# Designing a minibinder against an HsdR N-terminal domain protein

The target is a type I restriction enzyme HsdR N-terminal domain-containing protein from Gammaproteobacteria.

Target sequence: MDLFESKKQLIELIKKYDSDKEIYSSSSYNESQLRTDFLDPFFGLLGWDITNSKNKLTSEREVIVEEPLKEKVSENVKKPDYTFRFNSQRKFFVEAKKPSVKIKTDPLPAHQVRRYGFTAKLSISVLSNFEYLAIYDCSEIVDVQQDALYARVRLYHYTEYVKFFDEIMNLLGRESVYSGHFDNEWREISQKIENSKQTVDELFFEQINKWRHVLGSELLKINPCV

Starting binder sequence: MIEELKPEKRPFAREAIENIRRKLPGQVLRIDSIQVEEDLYLFDVSTDKGSYTAIFLVEKDKNGEDRPVMQLFFDGDGKMLPV

A model of the two together, with the target as the first chain:
Amino acid sequence: MDLFESKKQLIELIKKYDSDKEIYSSSSYNESQLRTDFLDPFFGLLGWDITNSKNKLTSEREVIVEEPLKEKVSENVKKPDYTFRFNSQRKFFVEAKKPSVKIKTDPLPAHQVRRYGFTAKLSISVLSNFEYLAIYDCSEIVDVQQDALYARVRLYHYTEYVKFFDEIMNLLGRESVYSGHFDNEWREISQKIENSKQTVDELFFEQINKWRHVLGSELLKINPCV
Amino acid sequence: MIEELKPEKRPFAREAIENIRRKLPGQVLRIDSIQVEEDLYLFDVSTDKGSYTAIFLVEKDKNGEDRPVMQLFFDGDGKMLPV
């Protein structure tokens, strides 16, 4: 789909959301409906094959979409709603929330998506209820005292998606990922992940050395030469 | 402001500003910014009733001139105007 047609369809999607915003923001409009009605088409406009229209095997799919919960069933280990991949390598996650969840201010969804990205060693991951699109730096372990702003490197309101469409495409688009541009865009965060691993190892080694010196000093105090 | 645009973008920018003046609530006090890409014109506008953003998606007509295909108008709170 060319860029012009993508912008046209994006405007239609925005108009759809805005025209019935009260319905979509209600408690009865669930996450599964939000994904089908808004997030699947939105990421499709960024070039991704969300529905697996080419019938690729799971190992070859560019997007892994987790089944939305329809009703209460035995609970599984939580997984991100979408996993975006290139050459079977995970590049970023998307966590979906229904629009009634206030992802701009609520820290819990931010903690959830940051934990997924951190555990998978991803540079960034995405949190969206369509009303907002938030990109989070996933280089740090989540501290439960951190608010929704912590590590949020981008925040777009749906009324801004057209204005920033080229930027969003460069940050999250299929062609950006497949060309390597995604890796360049997020290189500073990827380097923080690598540097943090080295720093943690260095700090751990330094702490062990400090304990050895303290123990040695305390032994000399206890057993001075007479 | 319009003088900073490429000459070929100025005719539609002028037309769009006239459209904005007719459609927005209140009196347009100034055009705060104009952003133009190949197929998009974005206007931030101040009126005596508030701030607005107007977005026009365009394509070339048979004469090579920009013509509107779609438009979006938002107020300062992000509420879409019927246009």
């Amino acid at each position: 789909m060319d860029l012009f047609e993508s912008k046209k369809q994006l405007i239609e999607l925005i108009k759809k959301y805005d025209s019935d915003k009260e319905i979509y923001s209600s408690s009865s409009y669930n996450e599964s409906q939000l994904r089908t009605d808004f997030l699947d088409p939105f990421f499709g406009l960024l070039g991704w094959d969300i529905t697996n229209s080419k019938n690729k095997l799971t190992s070859e799919r560019e997007v892994i979409v987790e089944e939305p919960l329809k009703e209460k069933v035995s609970e599984n280990v939580k997984k991100p709603d979408y996993t975006f991949r290139f050459n079977s390598q995970r590049k970023f996650f998307v966590e979906a929330k229904k629009p009634s969840v206030k992802i701009k201010t609520d820290p819990l969804p931010a903690h959830q998506v940051r934990r997924y990205g951190f555990t998978a060693k991803l540079s960034i991951s995405v949190l969206s209820n369509f009303e907002y699109l938030a990109i989070y730096d996933c280089s740090e372990i989540v501290d439960v005292q951190q608010d929704a702003l912590y590590a949020r490197v981008r925040l777009y309101h749906y009324t801004e998606y057209v204005k920033f469409f080229d930027e969003i495409m460069n940050l999250l688009g299929r062609e950006s990922v497949y060309s390597g541009h995604f890796d360049n865009e997020w290189r500073e965060i990827s380097q923080k992940i690598e540097n943090s691993k080295q720093t943690v190892d260095e700090l751990f080694f330094e702490q062990i050395n400090k304990w050895r010196h303290v123990l040695g000093s305390e032994l000399l105090k206890i057993n001075p030469c007479v | 402001m319009i003088e900073e645009l490429k000459p070929e973008k100025r005719p539609f920018a002028r037309e769009a500003i006239e459209n904005i003046r007719r459609k927005l609530p209140g009196q347009v006090l100034r055009i705060d910014s104009i952003q133009v890409e190949e197929d998009l014109y974005l206007f931030d506008v101040s009126t005596d009733k508030g701030s607005y953003t107007a977005i026009f998606l365009v394509e070339k007509d048979k004469n090579g001139e920009d013509r509107p295909v779609m438009q979006l108008f938002f107020d300062g709170d992000g509420k879409m105007l019927p246009v």

All structures and changes in binding described here come from prediction, not from measurement.

## The first two strands and their connecting loop

The first variant changes Glu38 to Gly and Asp44 to Glu in the starting binder, our initial template, and ranks about the same. Loop position 38 has no lasting contact with the target, and either acid at position 44, on strand 2, only grazes target Lys163. Binder Glu37 loses its salt bridge to target Lys7 at no evident net cost. The template is unchanged.

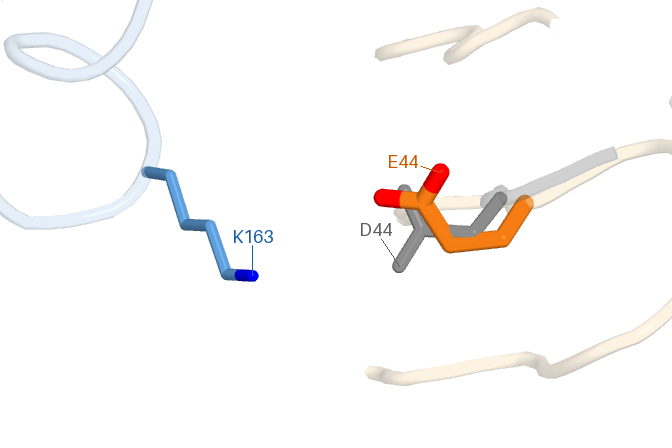
Asp44 to Glu beside target Lys163, with the old side chain gray, the new one orange and the target residue blue. Only one of the repeated predictions is pictured each time, with dashes for its possible hydrogen bonds; some don't hold up in repeat predictions, and the text doesn't count them.

Pairing Glu38 to Gly with Asp75 to Thr, on strand 4, also leaves the ranking level, and neither replacement is kept. Neither position engages the target, before or after. Binder Glu37 loses its bridge to target Lys7 but also escapes the like charge of target Asp166, while binder Ile55 parts from target Val162. These effects may offset one another.

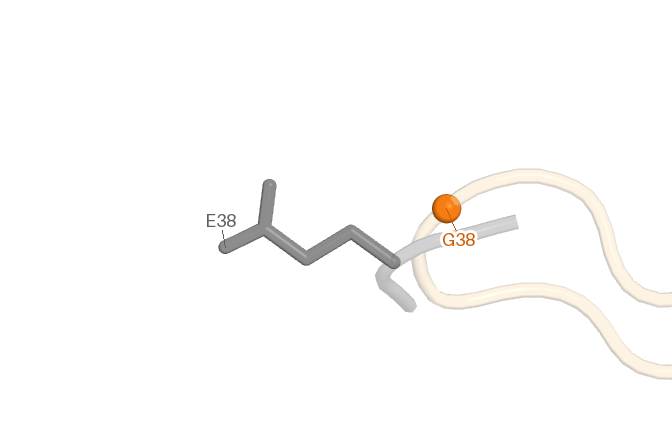
Glu38 to Gly, with no target residue near enough to show.

With Asp39 to Gln, Leu40 to Trp and Met80 to Asn, the binder ranks far worse. In the template, loop residue Asp39 touches target Phe4 and pairs with Lys7, Leu40 on strand 2 rests against target Lys7 and Val162, and loop residue Met80 lies along target Lys15 and Asp18. The variant cannot be placed reliably on the target. Lost charge, a bulky indole or the loss of methionine's nonpolar surface could each contribute.

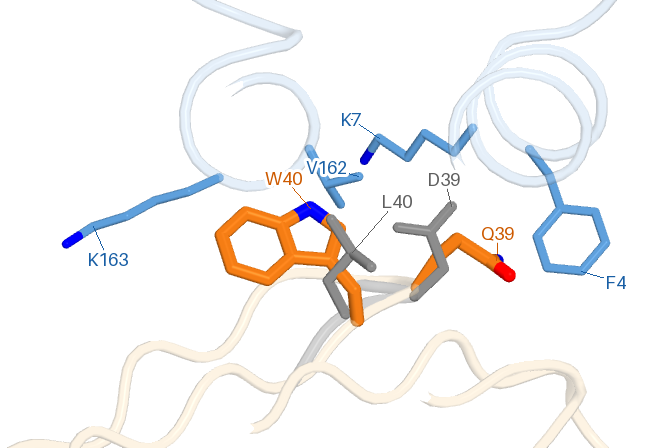
Leu40 to Trp and Asp39 to Gln, overlaid on the template's pose near target Phe4, Lys7, Val162 and Lys163.

The next variant changes Lys9 to Tyr, Asp44 to Glu and Glu65 to Ile, and ranks alongside the template, which stays. Positions 9, on helix 1, and 65, on strand 4, make no sustained target contact. Glutamate is one methylene longer than aspartate, and here Glu44 reaches target Lys163 to form a salt bridge. A new ion pair thus need not improve a design.

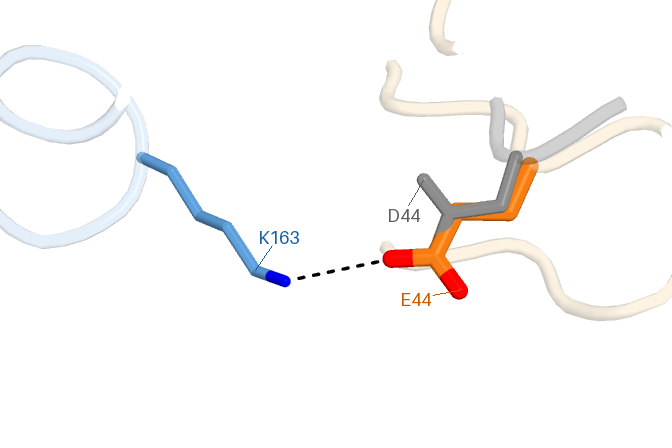
Asp44 to Glu next to target Lys163.

## The fourth strand and the neighboring sheet

Changing Glu37 to Arg, Gln71 to Ile and Phe74 to Tyr makes the design rank far worse. The template's Glu37, on strand 1, pairs with target Lys7. On strand 4, Gln71 makes a backbone hydrogen bond to target Lys15, and Phe74 sits against target Thr159. No dependable complex emerges for the variant. Arginine might suit the nearby target Asp166 but would be expected to repel Lys7, and its effect cannot be separated from those of the other replacements.

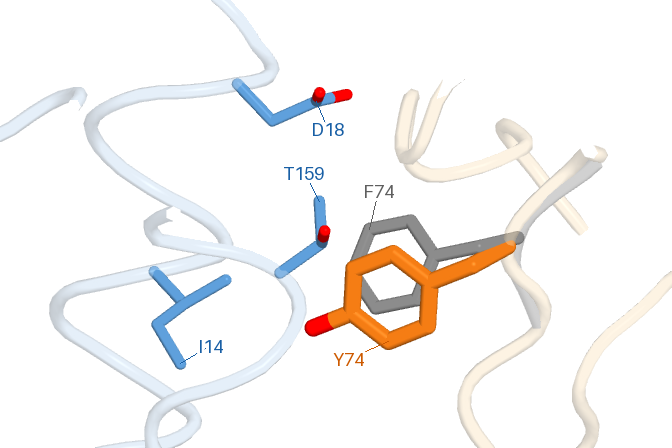
Phe74 to Tyr, overlaid on the template's pose near target Ile14, Asp18 and Thr159.

A variant carrying Leu40 to Ala, Val58 to Asp and Leu72 to Arg likewise ranks far worse. Binder Leu40 originally meets target Lys7 and Val162, Leu72 meets target Ile11 and Lys15, and Val58 on strand 3 just brushes target Phe4. The new binding mode is uncertain. Plausibly, alanine removes useful packing, arginine brings charge to a hydrophobic patch flanked by lysine, or aspartate destabilizes its strand.

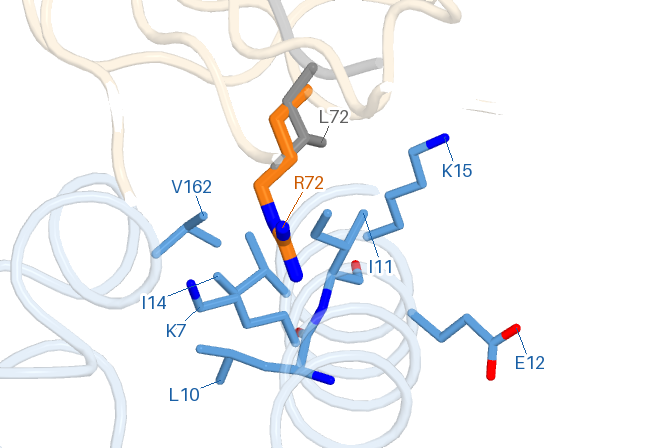
Leu72 to Arg, overlaid on the template's pose among target Lys7, Leu10, Ile11, Glu12, Ile14, Lys15 and Val162.

Ile34 to Leu together with Asp44 to Glu ranks better, and this variant becomes the template. Where Asp44 hardly reached target Lys163, Glu44 forms a salt bridge. Position 34, on strand 1, has no persistent target contact with either side chain. The same bridge appeared earlier without a gain, so it is an incomplete explanation, and Leu34 may help indirectly through the binder's own packing.

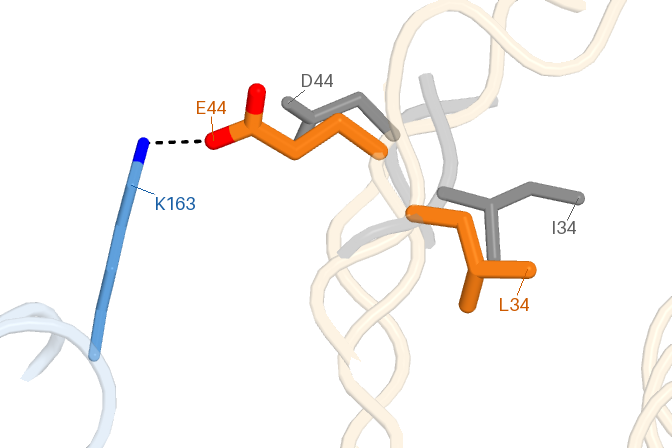
Asp44 to Glu and Ile34 to Leu, with target Lys163.

On this new template, Phe12 to Leu and Asp75 to Thr give a variant that ranks far worse. Neither position 12, on helix 1, nor position 75 holds a target contact in either form. Elsewhere, binder Leu40 gains contact with target Lys7, but binder Asp39 leaves target Phe4 and binder Gln71 loses its backbone hydrogen bond to target Lys15. The effect seems indirect, and the contacts do not reveal which replacement causes it.

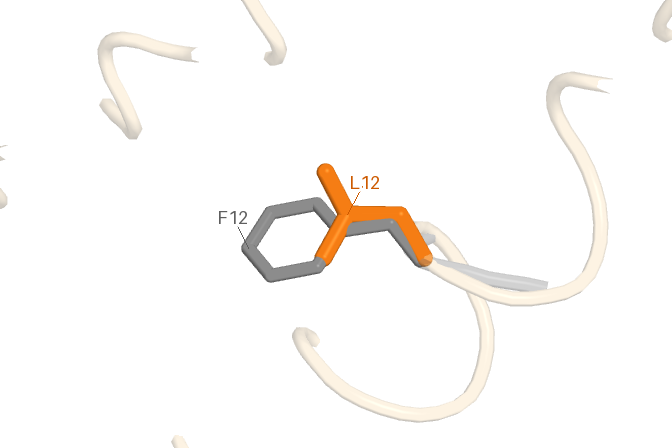
Phe12 to Leu, with no target residue within drawing range.

When Leu72 changes to Trp and Gly78 to Asn, the design ranks far worse. The template's Leu72 fits against target Ile11 and Lys15, while loop residue Gly78 skims target Asp18, Tyr158 and Thr159. Both replacements add bulk near the target, so crowding is a reasonable guess, although the variant's placement is too uncertain to confirm it.

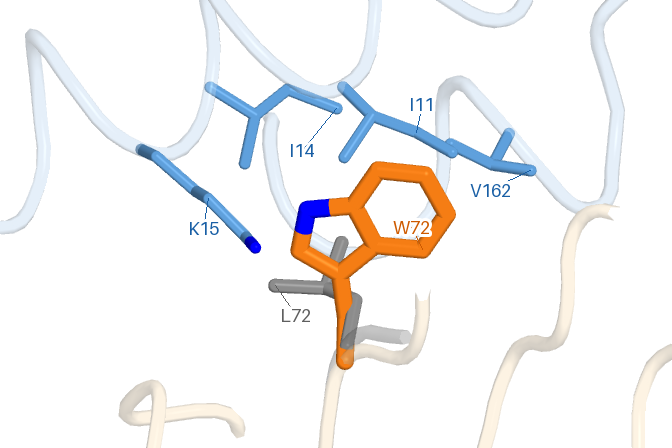
Leu72 to Trp, overlaid on the template's pose near target Ile11, Ile14, Lys15 and Val162.

The combination of Gln71 to Asp and Met80 to Tyr ranks worse. Binder position 71 keeps its backbone hydrogen bond to target Lys15, and Tyr80 lies against target Lys15 and Asp18 as methionine did. These unchanged contacts do not explain the decline.

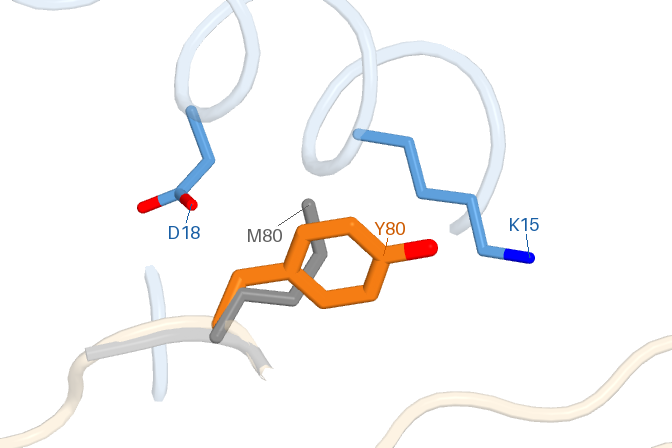
Met80 to Tyr beside target Lys15 and Asp18.

Next come Glu37 to Arg, Asp39 to Ile and Met70 to Asn, which together rank far worse. In the template, both acids form salt bridges to target Lys7, and Met70 on strand 4 lies across target Lys8, Ile11 and Glu12. The variant has no well-defined position on the target. It removes those acidic partners and offers target Ile11 a short polar amide, either of which could be costly.

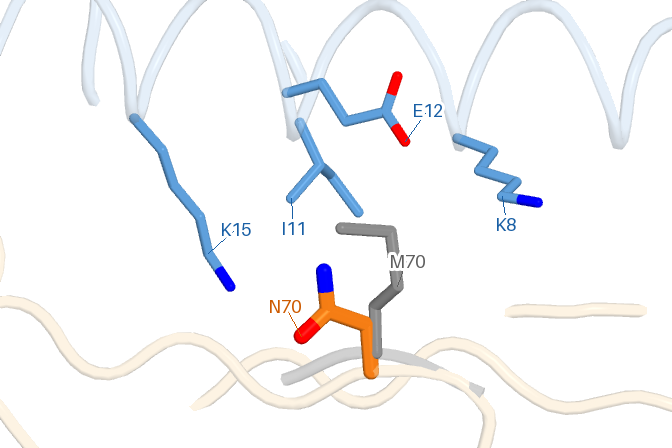
Met70 to Asn, overlaid on the template's pose near target Lys8, Ile11, Glu12 and Lys15.

## The helix and loops around the interface

With Phe12 to Leu, Val28 to Glu and Glu38 to Gly, the variant ranks far better and takes over as the template. None of these helix and loop positions contacts the target consistently, before or after, yet the packing of the sheet changes. Binder Leu40 trades target Val162 for Phe4 and Lys7, and binder Leu42 picks up target Val162. Target Lys7 loses its salt bridge with binder Asp39 and its contact with binder Leu57.

The sheet may sit more favorably, but no single replacement can take the credit. Leu12 has already appeared in a far worse variant, Gly38 has appeared in neutral ones, and Glu28 is not tested alone.

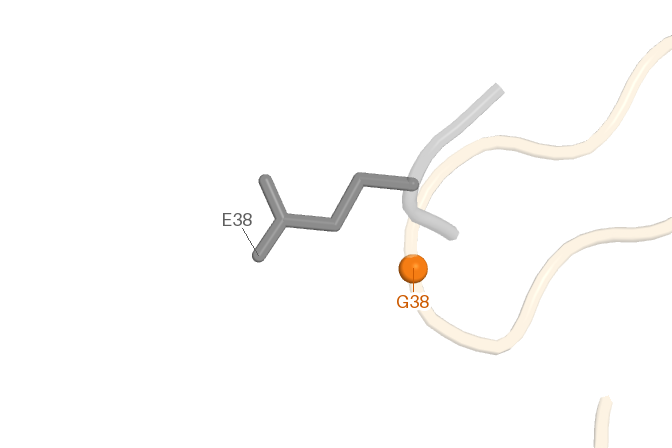
Glu38 to Gly, with no target residue close enough to draw.

## The central strands

Introducing Leu42 to His, Leu57 to Phe and Gln71 to Tyr yields a design that ranks far worse. In the template, Leu42 on strand 2 covers target Val162 and Lys163, and Leu57 on strand 3 nestles among target Phe4, Lys8 and Ile11. Binder Gln71 touches target Ile11 and hydrogen-bonds to Lys15. No trustworthy arrangement is predicted for the variant, perhaps because rigid rings fit poorly where more adaptable side chains sat.

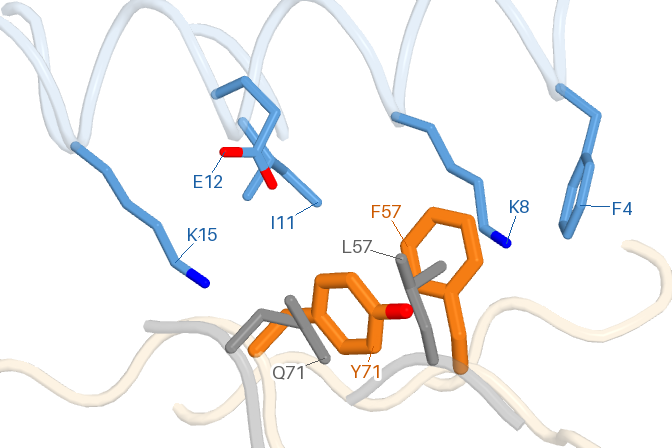
Leu57 to Phe and Gln71 to Tyr, with target Phe4, Lys8, Ile11, Glu12 and Lys15.

Leu57 to Phe, this time with Met80 to Ile, again ranks far worse. The binder shifts, so that position 57 faces target Val162 and Lys163 instead of Phe4, Lys8 and Ile11. Binder Ile80 keeps methionine's contact with target Asp18 and adds a backbone hydrogen bond to it. Binder Gln35 and Glu37 now meet target Phe4, while binder Asp39 leaves it and binder Leu40 leaves target Lys7. Both Phe57 variants suggest that the ring suits the leucine's site poorly, though neither isolates it.

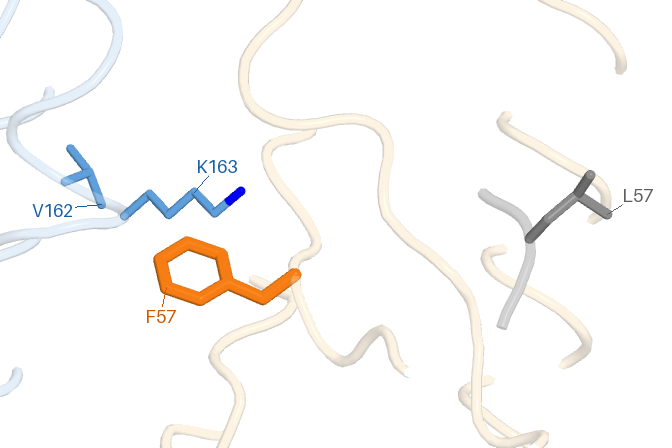
Leu57 to Phe near target Val162 and Lys163, with the template overlaid on the variant's pose.

A variant with Gln35 to Arg, Glu37 to Arg and Leu42 to Val ranks far worse. On strand 1, Gln35 grazed target Lys163 and Glu37 paired with target Lys7, but neither arginine finds a lasting partner. The shorter Val42 keeps target Lys163 but loses Val162. The binder shifts, and although its Asp39 regains the bridge to target Lys7, its Leu40 leaves target Phe4 and its Ile55 leaves target Val162. Repulsion from the target's lysines and reduced packing are both plausible causes.

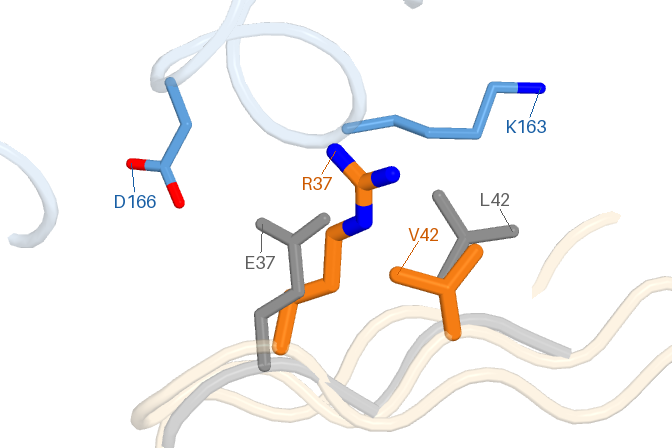
Glu37 to Arg and Leu42 to Val near target Lys163 and Asp166, with the template overlaid on the variant's pose.

## The complete interface

The best design carries Phe12 to Leu, Val28 to Glu, Ile34 to Leu, Glu38 to Gly and Asp44 to Glu. It ranks far better than the starting binder, and its interface is predicted with confidence.

Final binder sequence: MIEELKPEKRPLAREAIENIRRKLPGQELRIDSLQVEGDLYLFEVSTDKGSYTAIFLVEKDKNGEDRPVMQLFFDGDGKMLPV

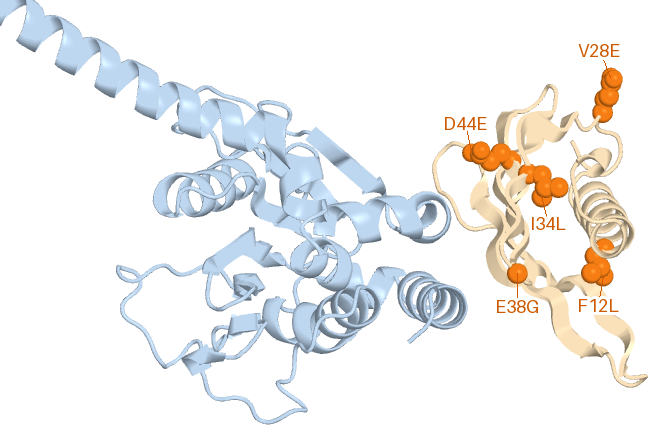
The final complex, with the target pale blue, the binder pale orange and side chains that differ from the start as orange spheres.

The predictions favor a sheet bearing medium-sized aliphatic side chains. Binder Leu40, Leu57 and Leu72 cover the target's helical surface around Phe4, Ile11 and Ile14, while binder Leu42 and Ile55 cover target Val162. Alongside them, binder Phe74 meets target Thr159, Met80 meets target Asp18, and the polar Gln71 hydrogen-bonds to target Lys15. Acids are favored opposite target Lys7 and Lys163, at binder positions 37 and 44, although a salt bridge does not guarantee a gain.

The predictions disfavor variants with arginine at binder position 37 or 72, aromatic rings in place of the interface leucines, or smaller residues at 40 and 42. These warnings all rest on combined replacements, so each is an inference. Positions outside the interface also deserve attention, since the largest predicted gain in binding comes from replacements that make no lasting contact with the target.